# An antibody Fv against a DUF6471 domain protein

The starting design is an antibody Fv that sits across the helices and a short loop of a DUF6471 domain-containing protein from Pseudomonadota.

Target sequence: MALDLEEWQKGASKMLKAELLDNDCSYKELSRKLERIGVKYDYRALANRINRGTFSAAFLLQCLVALGVRRLDVPEALIYHFKEQQ

Starting design: VH: QVHLVQSGAEVKEPGSSVTVSCKASGGTFSDYGFSWVRQAPGQGLEWMGGIRSIRGRTTSAQRFQGRVTFTADESTTTVYMDLSSLRSDDTAVYYCARAGIIVDGLDFPGSLGILGSWGQGTLVTVSS VL: EIVMTQSPATLSLSSGERATLSCRASRSIIDDLAWYQQKPGQAPRLLIYDASSRATGFSARFAGSGSGTEFTLTISSLQSEDSAIYYCQQYLEKSTLTFGQGTKVEIK

In silico complex, binder last:
């Protein structure tokens, strides 16, 4: 039972949004934090990219470093959907 | 478009506690923080604190520390505010508000701060 | 804590006049400022966010401006339905959100 690409992208979006919420960080604040580490992103462009869930792993790393996040949890729904051990 | 529906008015005695509930419907619950703001009769707005629904983290304004507790129930999409050791100057309308906005169909979840959607308010009267 | 101070306390103007409401922060909040409109017996409504961005459902007669410590809400051509109390609120300091004390706008 496979998830389509859009479902994976929603999972990625939710994962990063959870980190933003946990850090009380709006997209505008994230834009400010990224600029402090030399990464320029307009906050409307950030909103678009994060909402779609189509961002690269490099972009994800930039966001996590900007937030000061050291550990990232994979969404539980994705983990339980695919049980590969029997 | 989220709707926030709060529990009904309450009359309380000094020293007791009150719980105000706030049910969110018609929108995403887990991506947003919820703030509580109160307004005493004839007075301005006072932020009490809030909760982030996804991990249950809370922040309380300093003047309410030790007296207020915020909780969330994701299964019922409901947030709660418990205020203890009530006194007459706690008489107020208590609002819940969901932080964040939607602009041009894009979701802008916020911190606890941009209060884009408000409940109808719950009057809590503490008798003298 | 960031103290938000609004002026004037009450603004009484005729229909069609221009209202100017001021909000001052005790230290820079960049542009992390919201304005709310509250009519009697109702919950507040978000009017302006990020100092100058208008919320959905409000006329272009409402305009927010400012940055740093000084902010202004302008209501061009006042209408009877604009009679309300207007609050500014900062959200730069995440652990302690604060509101101004409000400006009451009365229309004749």

Every structure and every change in binding described here is computed, not measured. Binder residues are marked HC (heavy chain) or LC (light chain) and numbered sequentially along each chain; unmarked residues are the target's.

In CDR-H2, HC R52, R55 and R57 pair with an acidic patch of the target formed by E19, D22 and D24, while HC I54 rests on A18 and L21. CDR-H3 lays HC F108 against Y27, Y43 and A47. Alongside, LC D31, D32 and D50 face the basic patch of K28 and R32.

## CDR-H3 and its surroundings

The first mutant, HC S53P, P109L and G110Y, is predicted to strengthen binding. HC L109 keeps the proline's contact with Y27 and also reaches K17, plausibly because leucine extends farther from the backbone. HC Y110 lies against S26, where glycine only grazed L21, and HC position 53 has no lasting contact either way. Elsewhere, HC S30 gains a hydrogen bond to K14. All three changes go forward as the current lead.

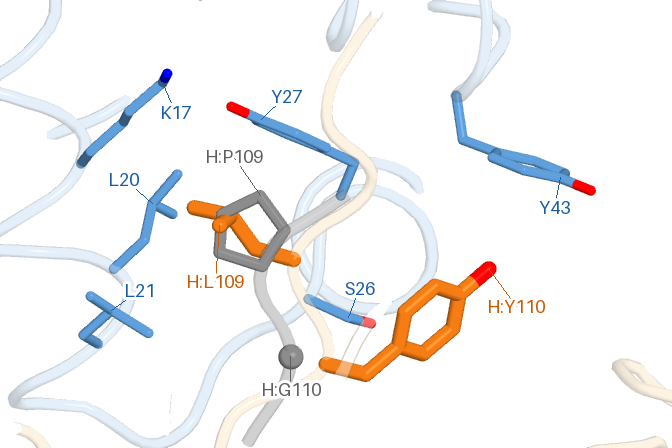
HC P109L and G110Y near K17, S26 and Y27, with old side chains gray, new ones orange and target residues blue. The close-ups each come from a single predicted structure, whose polar contacts are dashed; a bond that most other predictions lack is treated as absent in the text.

Adding HC Y32Q, HC L106V and LC I30E gives a predicted gain. LC E30 forms a salt bridge with R32, which isoleucine hardly reached. HC V106 trades N48 for A47, and HC position 32 still just brushes L21. HC L109 also picks up L21 and a backbone-to-backbone hydrogen bond with Y27, so both charge pairing and loop seating may contribute. This becomes the current lead.

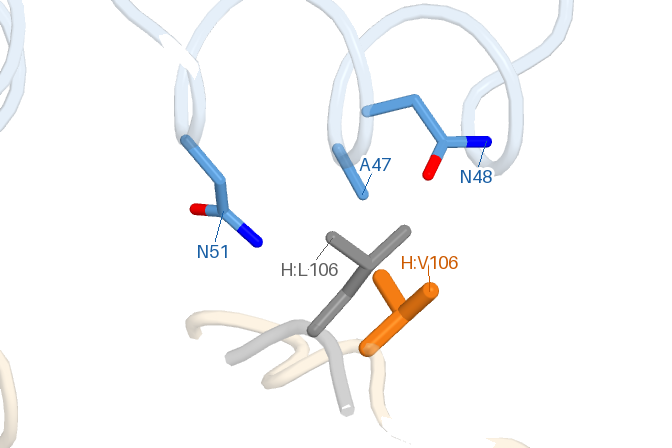
HC L106V beside A47, N48 and N51.

HC S30T, F108L and S111M bring a large predicted loss. HC F108 covered Y43, R44 and A47, a surface the smaller leucine only skims. HC M111 spreads along D24 to S26 but gives up serine's hydrogen bond to D24, and HC T30 lets go of K14. Lost aromatic packing and lost polar bonds could both matter.

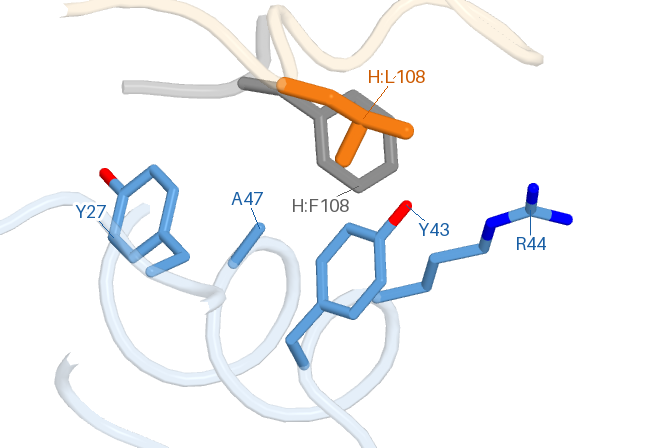
HC F108L with Y27, Y43, R44 and A47.

Pairing HC L109W with LC D31Q is predicted to weaken binding greatly. The mutant cannot be placed reliably, so only the old contacts offer clues. HC L109 nestles among K17, L20, L21, S26 and Y27, where tryptophan may be too bulky, and glutamine lacks the charge with which LC D31 engages K28 and R32.

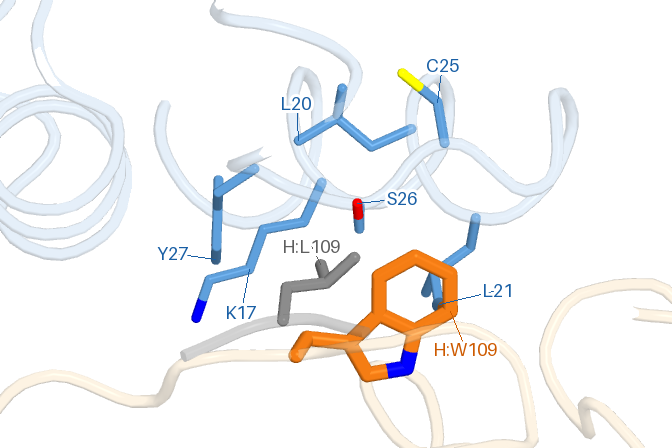
HC L109W amid K17, L20, L21 and Y27.

## The flanking loops and CDR-H3

HC R52L, HC I54P and LC L92N come out behind in the prediction. HC L52 retains L21 but cannot form arginine's salt bridge to D24, and HC P54 keeps A18 and L21 but loses K14. LC N92 gives up only a glancing contact with R32, so CDR-H2 seems the likelier cause.

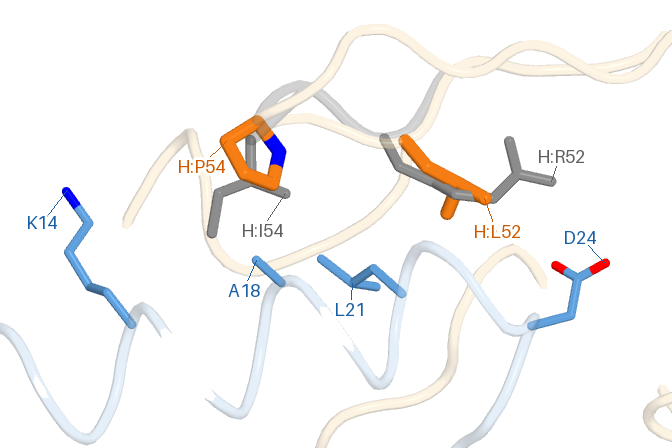
HC I54P and R52L near K14, A18, L21 and D24.

The mutant with HC V106H and LC E30Y is far inferior by the score. Histidine finds no stable partner where valine met A47, and the uncharged tyrosine forfeits the salt bridge to R32. The Fv also shifts, separating HC S30 from K14 and HC D31 from K17, so the loss may extend beyond the changed sites.

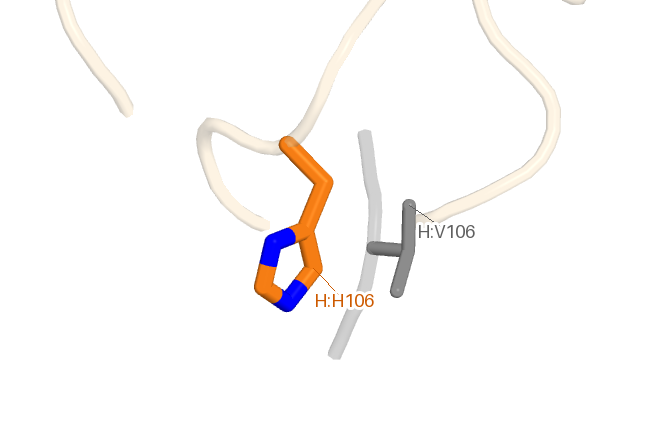
HC V106H, with the old binder overlaid on the new pose and no target residue near enough to draw.

HC S30D with LC T96P is predicted to be beneficial. The serine's hydrogen bond to K14 becomes a salt bridge, next to the existing one between HC D31 and K17. That is the obvious candidate, although LC position 96, which has no persistent contact before or after, could act through loop shape. Both changes join the current lead.

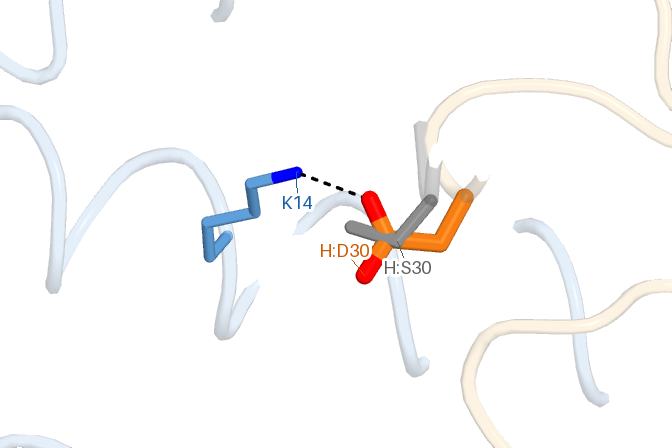
HC S30D beside K14.

## The central pocket and its charged rim

Combining HC G33Y, HC L109F and LC E30V produces a large predicted loss. Phenylalanine contacts Y43 instead of leucine's pocket, and the backbone bond to Y27 goes, suggesting that the ring fits poorly there. LC V30 cannot pair with the charge of R32, and HC Y33 finds no partner where glycine grazed L21.

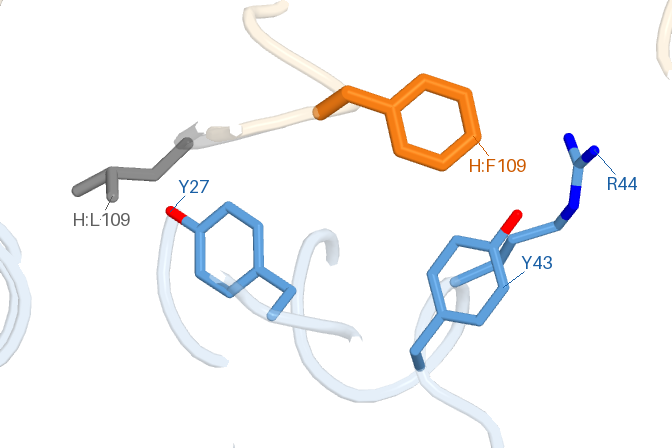
HC L109F near Y27, Y43 and R44, with the old binder overlaid on the new pose.

HC L109R and S111T fall far behind in the prediction. Threonine preserves the hydrogen bond to D24 and adds contact with L21. Arginine, however, loses leucine's packing and brings a positive charge close to K17, making it the more probable culprit.

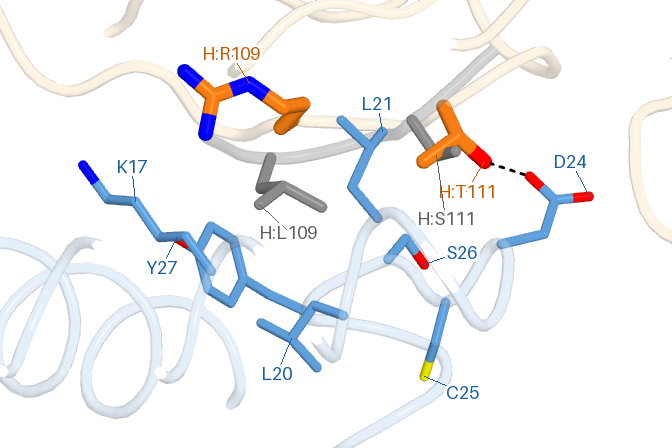
HC L109R and S111T among K17, L21, D24 and Y27.

HC D30S with LC K94S is predicted to weaken binding. The K14 salt bridge reverts to a hydrogen bond, while LC S94 hydrogen-bonds to D24, against which lysine had rested. This again suggests that K14 prefers an acidic partner, though the light-chain change may share the cost.

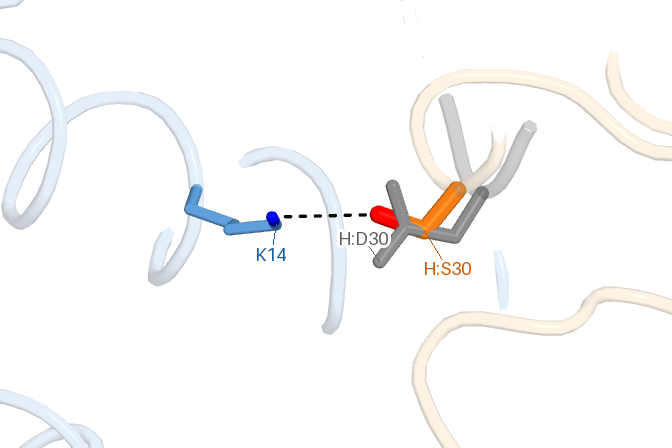
HC D30S next to K14.

Together, HC I54K, HC L109P and LC S53N are predicted to be strongly deleterious. No dependable pose emerges. Proline lacks leucine's reach and its backbone NH, and lysine would put positive charge where HC I54 lay against K14, A18 and L21. LC S53 had no regular contact to lose.

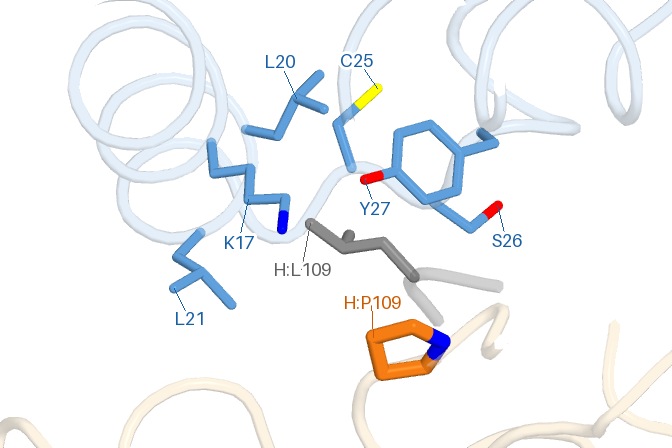
HC L109P with K17, L20, L21 and Y27.

## Polar contacts around the pocket

HC D107E, LC D31W and LC Y91W are inferior by the score. HC E107 retains the backbone hydrogen bond to N51, and LC W91 loses only a faint touch on K28. LC W31 leans on K28 and R32 without aspartate's salt bridges, and LC D32 loses its bridge to K28. Bulk appears a poor substitute for charge here.

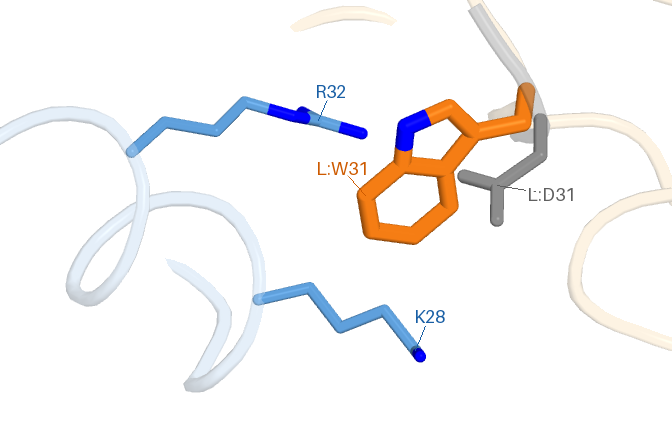
LC D31W beside K28 and R32.

A large predicted loss follows from HC D31I, R52G and D107S. With no trustworthy pose, the cause is uncertain. Isoleucine cannot reproduce the salt bridge to K17, and glycine removes the side chain that lay on L21 and bonded to its backbone. Whether HC S107 could keep the N51 bond is unknown.

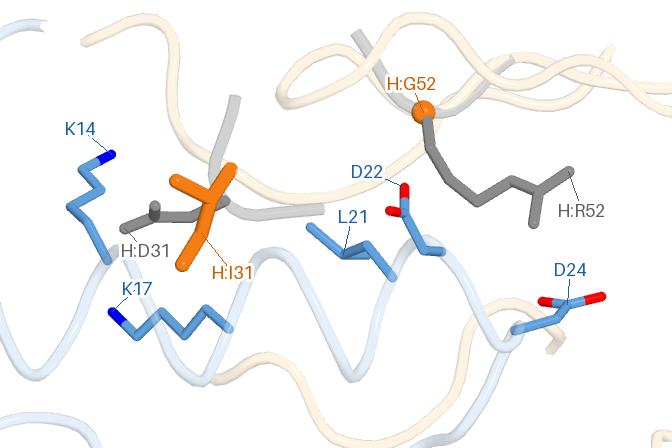
HC D31I and R52G near K17, L21 and D24, with the mutant overlaid on the earlier pose.

HC D31K, R52F and R55I are predicted to weaken binding sharply. This mutant also lacks a reliable placement. Lysine would face the like-charged K17, phenylalanine cannot donate arginine's hydrogen bond to L21, and isoleucine cannot bridge to E19 and D22. Any of these could contribute.

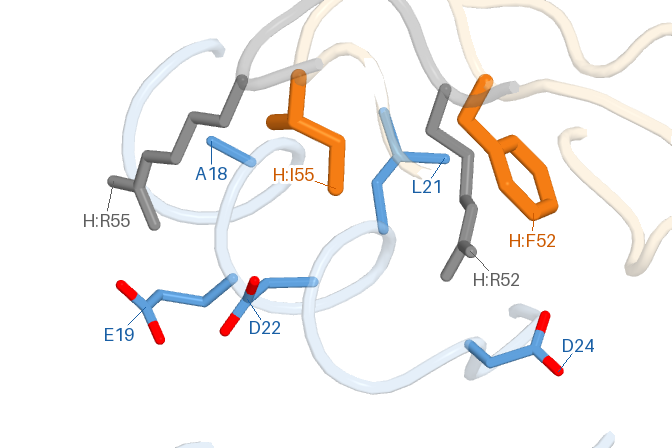
HC R55I and R52F near E19, L21, D22 and D24.

HC D107T with HC L112Y comes out far behind in the prediction. Tyrosine makes fuller contact with D24 than leucine did, but HC T107 loses the backbone bond to N51, and HC L109 loses its own to Y27. CDR-H3 has probably been unseated.

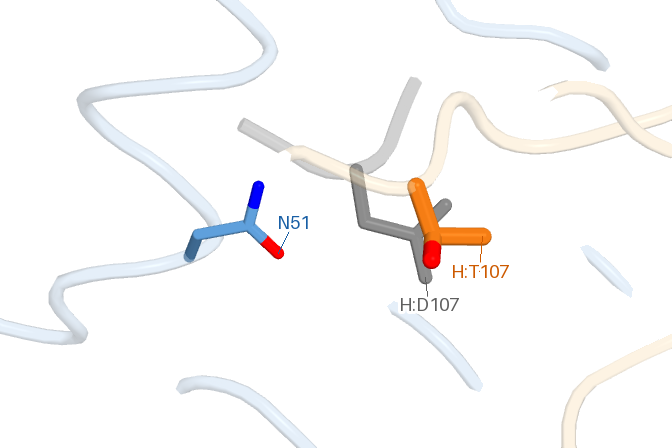
HC D107T beside N51.

## What the target wants

The best design carries HC S30D, Y32Q, S53P, L106V, P109L and G110Y, with LC I30E and T96P. It is predicted to bind far better than the start, and its modelled interface is moderately confident.

Final design: VH: QVHLVQSGAEVKEPGSSVTVSCKASGGTFDDQGFSWVRQAPGQGLEWMGGIRPIRGRTTSAQRFQGRVTFTADESTTTVYMDLSSLRSDDTAVYYCARAGIIVDGVDFLYSLGILGSWGQGTLVTVSS VL: EIVMTQSPATLSLSSGERATLSCRASRSIEDDLAWYQQKPGQAPRLLIYDASSRATGFSARFAGSGSGTEFTLTISSLQSEDSAIYYCQQYLEKSPLTFGQGTKVEIK

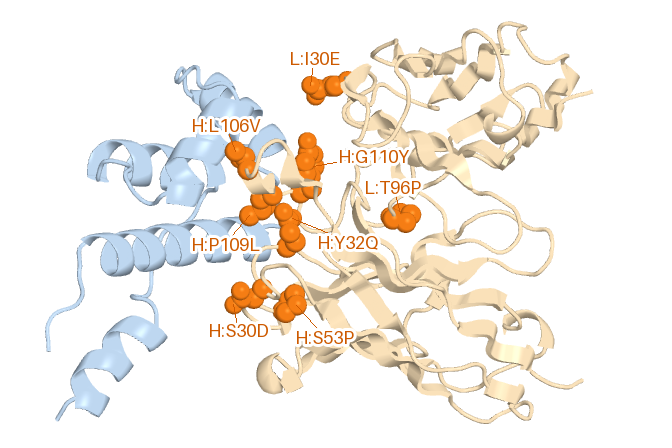
The final complex, with the target pale blue, the binder pale orange and side chains that differ from the start as orange spheres.

Because changes always came in groups, preferences at single positions are inferences. At the centre, the predictions favor leucine at HC 109, fitted against K17, L20, L21 and Y27, and phenylalanine at HC 108 over Y43, R44 and A47. They also favor keeping CDR-H3's backbone bonds to Y27 and N51, with a small hydrogen-bonding residue at HC 111 for D24.

Around this centre, they favor complementary charge: acids at HC 30 and 31 for K14 and K17, acids at LC 30, 31, 32 and 50 for the K28 and R32 patch, and arginine at HC 55 for E19 and D22. HC R52 and the hydrophobic HC I54 cover L21. The predictions disfavor aromatics, arginine or proline at HC 109, new positive charge near K14 or K17, and trading salt bridges for hydrophobic bulk.